Target: ribosome-binding factor A from Flavobacteriales bacterium (the sequence may be one domain of it).

Target sequence: MSSVRQNKVARLLLKELSIIFQQNGLDWFPNTMVSVTVVRVAPDFSFAKVYLSVFGDIEPKECIKAANLQAKMIRGILGGQIKSQLRITPEIAFYLDDSLDYAEALDEAFKTL

Starting antibody, VH and VL, each numbered sequentially: VH: QVQLLESGAELARPGASVKLSCKASGYDFAVYYMQWVRQRPGQGLEWIGAIGTSSGNTRYSQKFKGKATLTADTSSSTASMQLSSLASEDSAVYYCARIGPYEGYWGQGTSVTVSS VL: DIQMTQSPSSLSASLGGKVTITCKANQDISNYLAWYQHKPGKGPRLLIYYAKKLESGISSRFSGSGSGRDYSFSISNLEPEDAATYYCLQYRSLPFTFGGGTKLEIK

Predicted complex (target, then binder):
């Protein structure tokens, strides 16, 4: 069950990560558009699942793999953008927003939470 | 209520330029790419390109490189497309849109007519 | 660029009937396919995304199926407002490309 605070943080992270991917996408993923579609934040705010839609020359699953290899760096950029609003930046992991993968990932997350 | 409101019809001569605008409301303009699509008379839809509205970064279909220039202004929530060196084949209806999973928001279209 | 071949280019059908439209990609697009309805004077309207997922607020009379390179779209229990041009769109790769469209007339 998501709280109002979880939803507010999720919207903040969605906005700021979207800007990060807009600003850096040309360098990270040539000829590829990456859109942040869903962010889910754990109840204790320690972790966020970030779902991406990938449009372009890169195979979508390879794009997700590359984003996760850089998750620490991306989290660092995110932390700089949100530090006035959150004292601690959640850990982040990226997932492909494929309607089948999204539905299964969401179900699994709710079972473990 | 996401709304994309496009500028009015344009009539131009060959060689001229026009600038089309798309004003967004009902969502955070800076979060989403704005995309542009055209339809020539009797033809299907063609994707022109996209702009990251907060970054200004653009991606173009190869066919439209040099023809279209995309810009965005977050303070007015307005995306724009300039079409340069107009020719008769540029006569079309032009749409701004947010295209993606769970998203299909389109403007009403702007007609551009190029005639000598 | 990924080419989308849409069939038929036009068709006519009766109220209450059913129609089926197809799109074939020239390479695998892994269900990154949408179906749009387009009426003159309006922007296209998203009906189906990810090949078979119904967009919010869209009637279940619309359906999509297929995988890989071959995709189908159906409208059941045809109503007068279904008269429109329908397009598939692949969004697997840039540039995004549309099928040629299918003009549906209701008789």
């Amino acid at each position: 069950m998501s709280s109002v605070r979880q939803n507010k943080v999720a919207r903040l992270l969605l906005k700021e990560l979207s800007i990060i991917f807009q600003q850096n996408g040309l360098d990270w993923f040539p000829n590829t558009m990456v859109s942040v579609t869903v962010v889910r934040v754990a109840p204790d705010f320690s972790f966020a699942k970030v779902y991406l839609s990938v449009f372009g020359d890169i195979e979508p699953k390879e794009c997700i793999k590359a984003a996760n290899l850089q998750a620490k760096m991306i989290r660092g950029i995110l932390g700089g953008q949100i530090k006035s609003q959150l004292r601690i930046t959640p850990e982040i992991a990226f997932y492909l927003d494929d309607s089948l993968d999204y539905a299964e990932a969401l179900d699994e997350a709710f079972k473990t939470l | 209520q996401v709304q994309l409101l496009e500028s009015g019809a344009e009539l131009a001569r060959p060689g001229a330029s026009v600038k089309l605008s798309c004003k967004a409301s009902g969502y955070d303009f800076a979060v989403y790419y704005m995309q542009w699509v055209r339809q020539r008379p009797g033809q299907g839809l063609e994707w022109i390109g996209a702009i990251g509205t907060s970054s200004g970064n653009t991606r173009y279909s190869q066919k439209f490189k040099g023809k279209a220039t995309l810009t965005a202004d977050t303070s007015s929530s307005t995306a724009s497309m300039q079409l340069s060196s107009l020719a008769s084949e540029d006569s079309a209806v032009y749409y701004c849109a947010r295209i993606g999973p769970y998203e299909g928001y389109w403007g009403q279209g702007t007609s551009v007519t190029v005639s000598s | 660029d990924i080419q989308m071949t849409q069939s038929p280019s036009s068709l006519s059908a009766s109220l209450g009937g059913k129609v089926t439209i197809t799109c074939k990609a020239n390479q695998d697009i892994s269900n990154y396919l949408a179906w749009y309805q387009h009426k003159p004077g309006k922007g296209p309207r998203l009906l189906i995304y990810y090949a078979k997922k119904l967009e919010s607020g869209i009637s279940s009379r619309f359906s999509g199926s297929g995988s890989g390179r071959d995709y189908s779209f159906s409208i059941s229990n045809l109503e007068p407002e279904d008269a429109a041009t329908y397009y598939c769109l692949q969004y697997r790769s840039l540039p995004f490309t549309f099928g040629g469209g299918t003009k549906l007339e209701i008789k």

The structures and binding effects here are all computed, so experiments might show something different.

## Design 1: VL Y32Q/Y91F

Problem: The starting antibody is the first parent. In its VL, Y32 (CDR-L1) only grazes target P60, L96 and D98, while Y91 (CDR-L3) lies against F55. Determine whether the VL Y32Q/Y91F variant is predicted to retain, exceed or fall short of the parent's binding.

Solution: It is predicted to fall far short, so the parent stays. Q32 now rests on P60 and F91 still covers F55. VH D28 loses its salt bridge with K15, but the contacts do not clearly explain so large a drop.

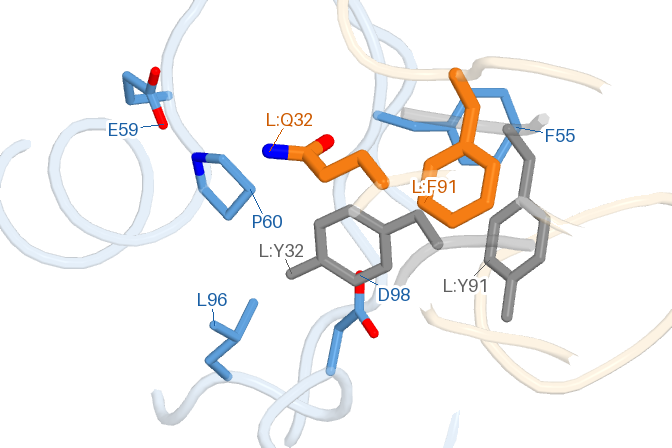
VL Y32Q/Y91F near target F55, E59, P60, L96 and D98, with old side chains gray, new ones orange and target residues blue. Here and below, any dashes link polar atoms that lie close in one sampled model; the description keeps to bonds found in a majority of the models.

## Design 2: VH G52E/T53N

Problem: Both mutations sit in CDR-H2. G52 brushes target Q22, and the backbone of T53 hydrogen-bonds to Q22. I'm sorry to bother you, but could you say whether VH G52E/T53N is predicted to be a favourable change for binding the target?

Solution: No, it is predicted to be strongly unfavourable, and the parent stays. E52 leans on Q22 and N53 keeps the backbone bond, but VH Y33 loses Q22 and VL F96 loses M33. A bulky, charged side chain in place of glycine may disturb the fit.

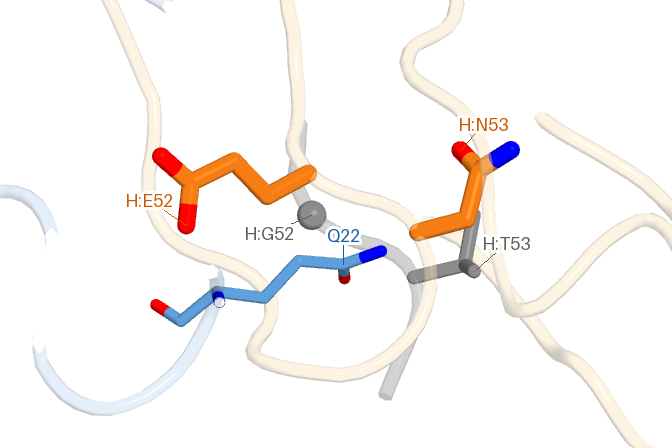
VH G52E/T53N beside target Q22.

## Design 3: VH Y33V/N57Q

Problem: Y33 (CDR-H1) lies against target Q22 and M33. The side chain of N57 (CDR-H2) hydrogen-bonds to the backbone of Q22, and N57 also touches L26. Claim: the VH Y33V/N57Q variant and the parent are predicted to bind the target about equally. True or false?

Solution: False; the variant is predicted to bind far worse, and the parent stays. The modelled placement is too uncertain for its new contacts to be read. Losing the aromatic ring at 33 may matter, but the pair cannot be separated.

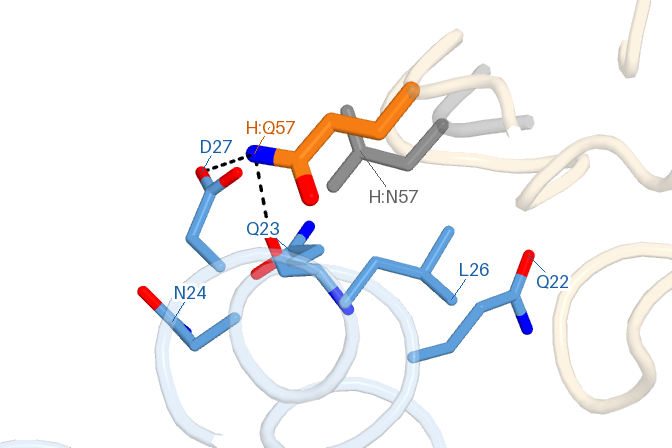
VH N57Q with target Q22, Q23, N24, L26 and D27.

## Design 4: VH G100I and VL Y32Q

Problem: VH G100 (CDR-H3) has no steady target contact, and VL Y32 still only grazes P60, L96 and D98. Could you possibly give me your verdict on VH G100I with VL Y32Q: a predicted help, a hindrance, or neither for binding the target?

Solution: A help, by prediction, and this variant becomes the parent. I100 settles against M33 and F55, and the side chain of Q32 hydrogen-bonds to the backbone of V54. The added hydrophobic contact probably contributes, though the two mutations are not tested apart.

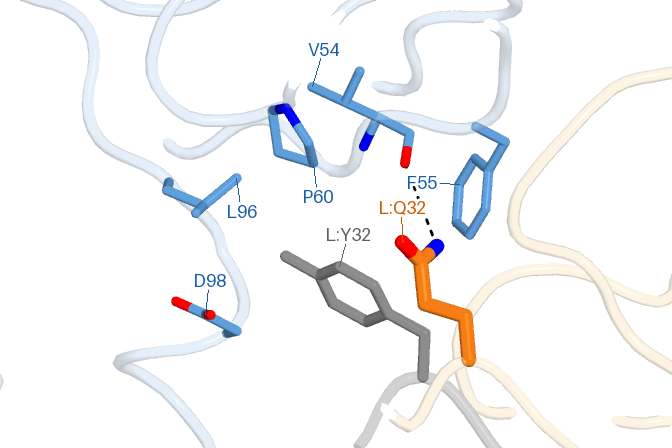
VL Y32Q with target V54, F55, P60, L96 and D98.

## Design 5: VH N57G and VL R92Q

Problem: The side chain of VH N57 hydrogen-bonds to the backbone of Q22 and Q23, and N57 touches L26. VL R92 (CDR-L3) forms a salt bridge with E59, hydrogen-bonds to the backbone of G56 and I58, and rests on P60. Is this pair something I'd regret ordering, going by predicted binding?

Solution: Probably; binding is predicted to get far worse, and the parent stays. G57 only skims L26, and Q92 only skims F55 and G56. Uncharged glutamine cannot replace arginine's salt bridge, a likely part of the loss.

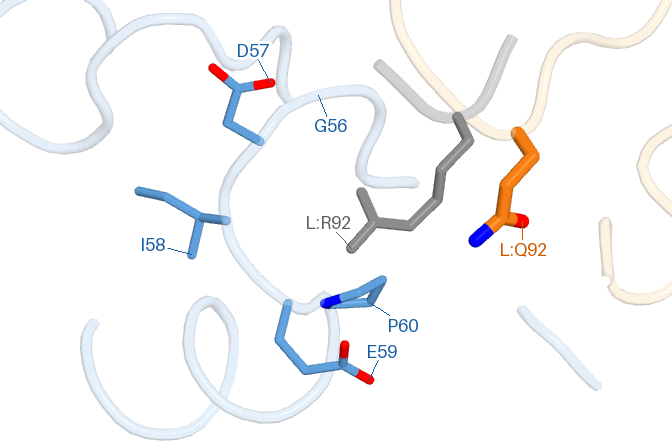
VL R92Q with target G56, D57, I58, E59 and P60.

## Design 6: VH A30P/G52W/R59F/Y102H

Problem: In VH, A30 makes a backbone hydrogen bond to target Q22, G52 brushes Q22, R59 (CDR-H2) lies on L26, and Y102 (CDR-H3) hydrogen-bonds to D97. Determine whether this variant is predicted to retain, exceed or fall short of the parent's binding.

Solution: It is predicted to retain it, and the parent stays. P30 keeps its bond, W52 covers Q22, L26 and M33, F59 merely skims N31, and H102 swaps D97 for the target's own Y102. The tryptophan's broad contact may offset losses such as the D28–K15 salt bridge.

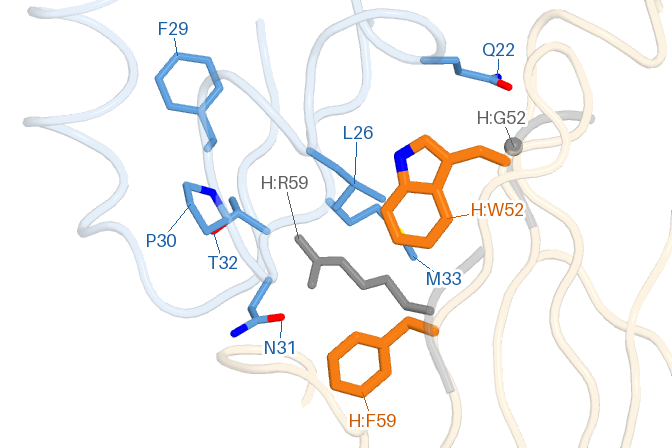
VH G52W and R59F with target Q22, L26, F29, P30, N31, T32 and M33.

## Design 7: VH T53P/S54G/S55Y and VL R92Y

Problem: VH T53, S54 and S55 all make backbone hydrogen bonds to target Q22; the side chains of S54 and S55 bond there too, and S55 also touches Q23. VL R92 still pairs with E59. I'm sorry to bother you, but could you say whether these four mutations are predicted to be favourable together?

Solution: No, they are predicted to be unfavourable, and the parent stays. P53 only skims Q22, while G54 and Y55 keep their backbone bonds. Y92 hydrogen-bonds to E59 but, being uncharged, cannot form the salt bridge, which may be part of the cost.

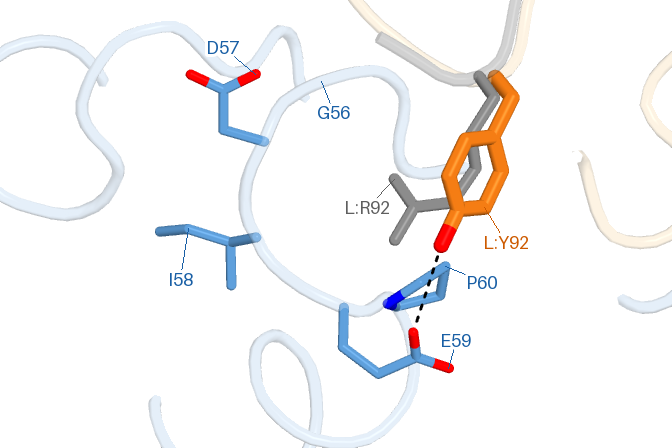
VL R92Y with target G56, D57, I58, E59 and P60.

## Design 8: VL Y50F/Y91F

Problem: VL Y50 (CDR-L2) hydrogen-bonds to target D98, and Y91 lies against F55. Claim: the VL Y50F/Y91F variant and the parent are predicted to bind the target about equally. True or false?

Solution: False; the variant is predicted to bind worse, and the parent stays. F91 still covers F55, and F50 still touches D98 but has no hydroxyl to hydrogen-bond with it. That loss may explain some of the drop.

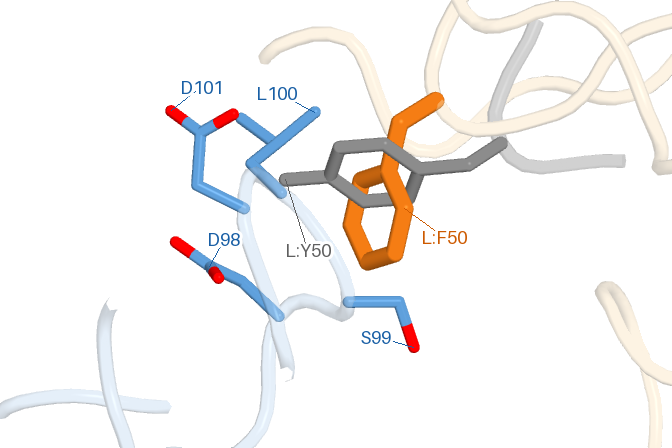
VL Y50F with target D98, S99, L100 and D101.

## Design 9: VH I99L/P101V

Problem: Both residues sit in CDR-H3. I99 has no steady target contact, and P101 touches T37. Could you possibly give me your verdict on VH I99L/P101V: a predicted help, a hindrance, or neither?

Solution: A help, by prediction, and this variant becomes the parent. L99 now rests on M33 and F55, and V101 moves to D98. The extra hydrophobic contact may outweigh the loss of the D28–K15 salt bridge.

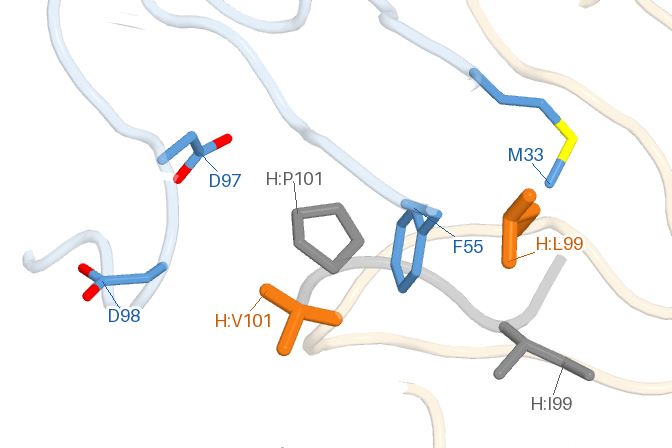
VH I99L/P101V with target M33, F55, D97 and D98, the old binder laid onto the new pose.

## Design 10: VH I100S and VL Y91M

Problem: VH I100 now makes only light contact with T37, S53, F55 and D97, while VL Y91 lies against F55. Is this pair something I'd regret ordering, going by predicted binding?

Solution: Probably; binding is predicted to get far worse, and the parent stays. S100 and M91 each just skim F55, and VH L99 loses both M33 and F55. Small, polar serine and non-aromatic methionine may together weaken the hydrophobic contact around F55.

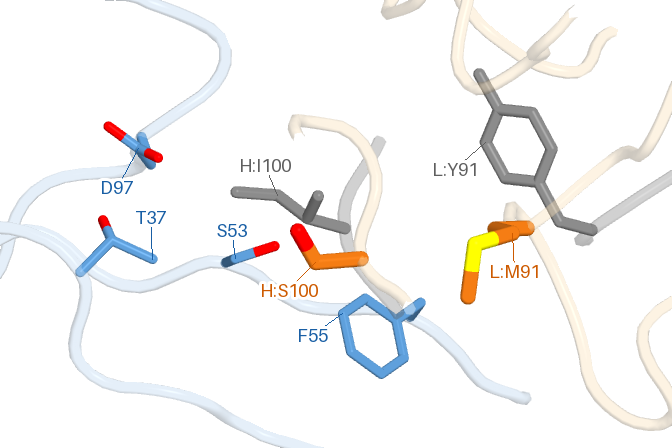
VH I100S and VL Y91M with target T37, S53, F55 and D97.

## Design 11: VH A30V and VL Q32E/Y91F/F96L

Problem: VH A30 makes its backbone hydrogen bond to Q22. In VL, Q32 rests on P60, while Y91 and F96 (CDR-L3) lie against F55. Determine whether this variant is predicted to retain, exceed or fall short of the parent's binding.

Solution: It is predicted to exceed it, and it becomes the parent. V30 keeps its bond and also reaches K15. E32 stays on P60, F91 and L96 stay on F55, and F91 adds a backbone bond with G56. Valine's larger side chain may help, but no single mutation can be credited.

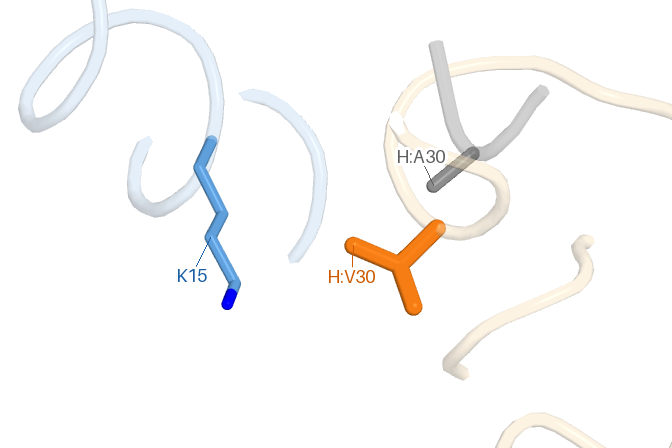
VH A30V beside target K15.

## Design 12: VH S55N and VL R92K

Problem: VH S55 makes a backbone hydrogen bond to Q22 and touches Q22 and Q23. VL R92 pairs with E59, and its side chain bonds to the backbone of G56 and D57. I'm sorry to bother you, but could you say whether this pair is predicted to be favourable?

Solution: Neutral, by prediction: neither favourable nor harmful, so the parent stays. The side chain of N55 hydrogen-bonds to the backbone of Q22. K92 gives up the bonds to G56 and D57 but keeps the salt bridge, probably because it is also positively charged.

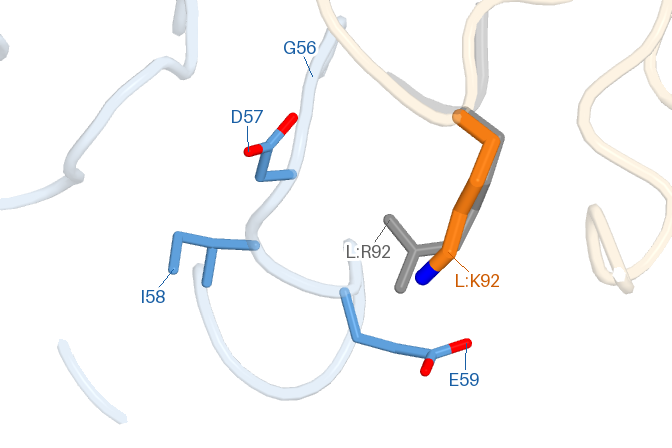
VL R92K with target G56, D57, I58 and E59.

## Design 13: VH V31R/G52F/S55A/R59K

Problem: In VH, V31 (CDR-H1) touches target L14 and S18, G52 brushes Q22, and S55 bonds to and touches Q22. R59 lies on L26 and M33, with a side-chain bond to the backbone of T32. Claim: this variant and the parent are predicted to bind the target about equally. True or false?

Solution: False; the variant is predicted to bind far worse, and the parent stays. R31 lies against L14, K15 and S18, F52 covers Q22 and L26, A55 keeps only Q23, and K59 bonds to N31 instead. Setting arginine beside like-charged K15 may be one cost among several.

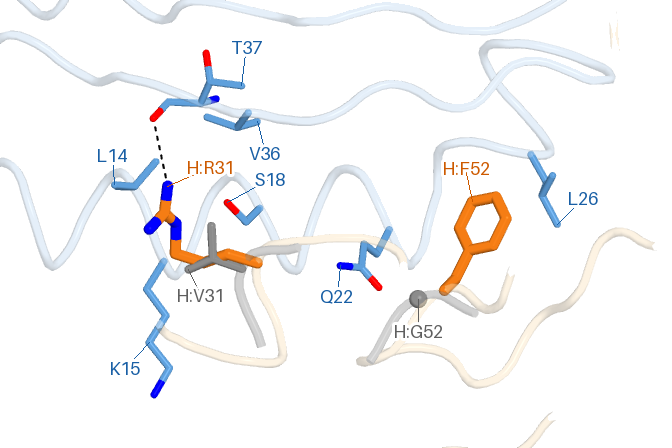
VH V31R and G52F with target L14, K15, S18, Q22, L26, V36 and T37.

## Design 14: VL E32F/L94A

Problem: VL E32 rests on P60. L94 (CDR-L3) makes backbone hydrogen bonds to N31 and D57 and touches N31, T32, M33 and G56. Could you possibly give me your verdict on VL E32F/L94A: a predicted help, a hindrance, or neither?

Solution: A marked hindrance, by prediction, and the parent stays. F32 still rests on P60, but A94 touches only F55, and VH L99 and V101 both lose F55. Alanine's smaller side chain probably leaves hydrophobic contact unmade.

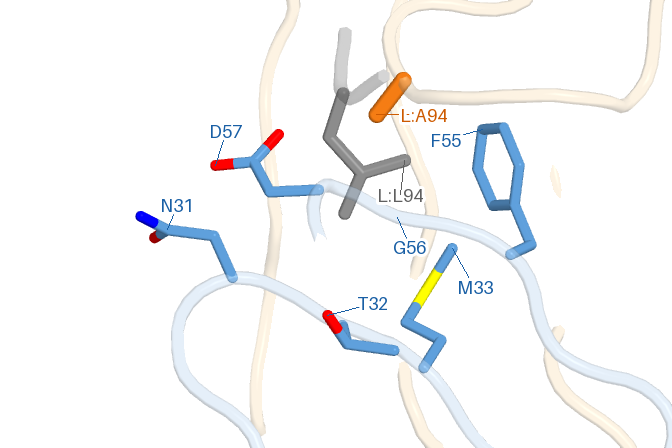
VL L94A with target N31, T32, M33, F55, G56 and D57.

## Design 15: VH Y33F and VL Y50M

Problem: VH Y33 lies against Q22 and M33, and VL Y50 against D98. Is this pair something I'd regret ordering, going by predicted binding?

Solution: Not really; binding is predicted to be unchanged, and the parent stays. F33 keeps M33, perhaps because it is still aromatic. M50 only skims D98, and VL K53 loses its salt bridge there, while VH V101 gains contact with D98.

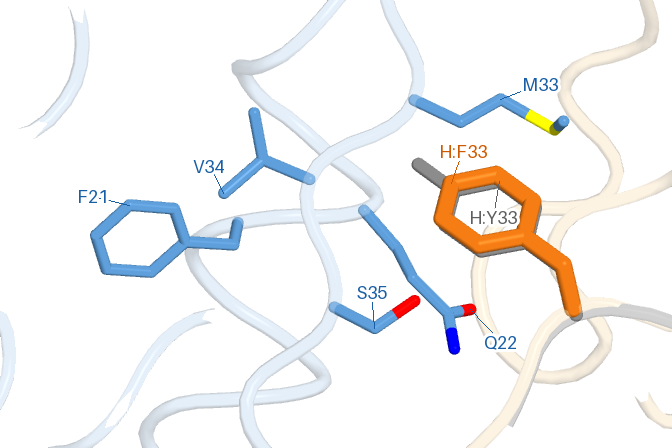
VH Y33F with target F21, Q22, M33, V34 and S35.

## What this target wants from a binder

The best design is the variant from design 11, predicted to bind far better than the starting antibody.

Best design, VH and VL: VH: QVQLLESGAELARPGASVKLSCKASGYDFVVYYMQWVRQRPGQGLEWIGAIGTSSGNTRYSQKFKGKATLTADTSSSTASMQLSSLASEDSAVYYCARLIVYEGYWGQGTSVTVSS VL: DIQMTQSPSSLSASLGGKVTITCKANQDISNELAWYQHKPGKGPRLLIYYAKKLESGISSRFSGSGSGRDYSFSISNLEPEDAATYYCLQFRSLPLTFGGGTKLEIK

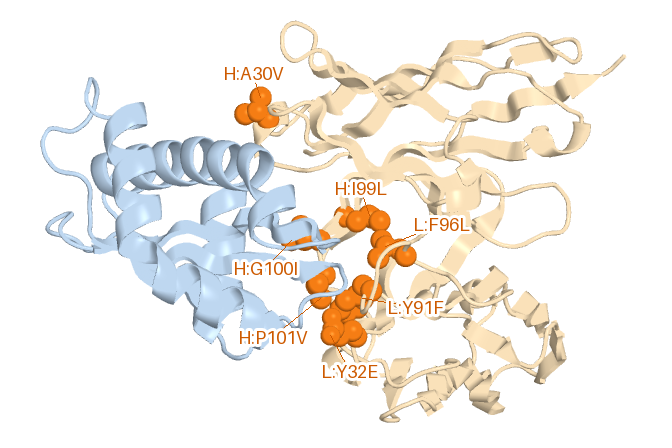
The whole final complex, target pale blue and binder pale orange, with side chains that differ from the start as orange spheres.

The predictions favor a hydrophobic centre against target F55 and M33: leucine at VH 99, isoleucine at VH 100, and leucine at VL 94. An aromatic residue suits VL 91, though Y91F appears in both weaker and stronger combinations. VH 33 also seems to want an aromatic ring.

Around this centre, charge and polarity matter. VL 92 should stay positive to pair with E59: lysine holds level, while the sets carrying glutamine or tyrosine fall. VH 53 to 55 and N57 supply hydrogen bonds to the Q22 stretch, with asparagine tolerated at 55. VL 32 looks permissive, since both glutamine and glutamate occur in improved designs.

The predictions advise against glutamate at VH 52, arginine at VH 31 near K15, serine at VH 100 and alanine at VL 94. Each was tested only alongside other mutations, so these cautions remain provisional.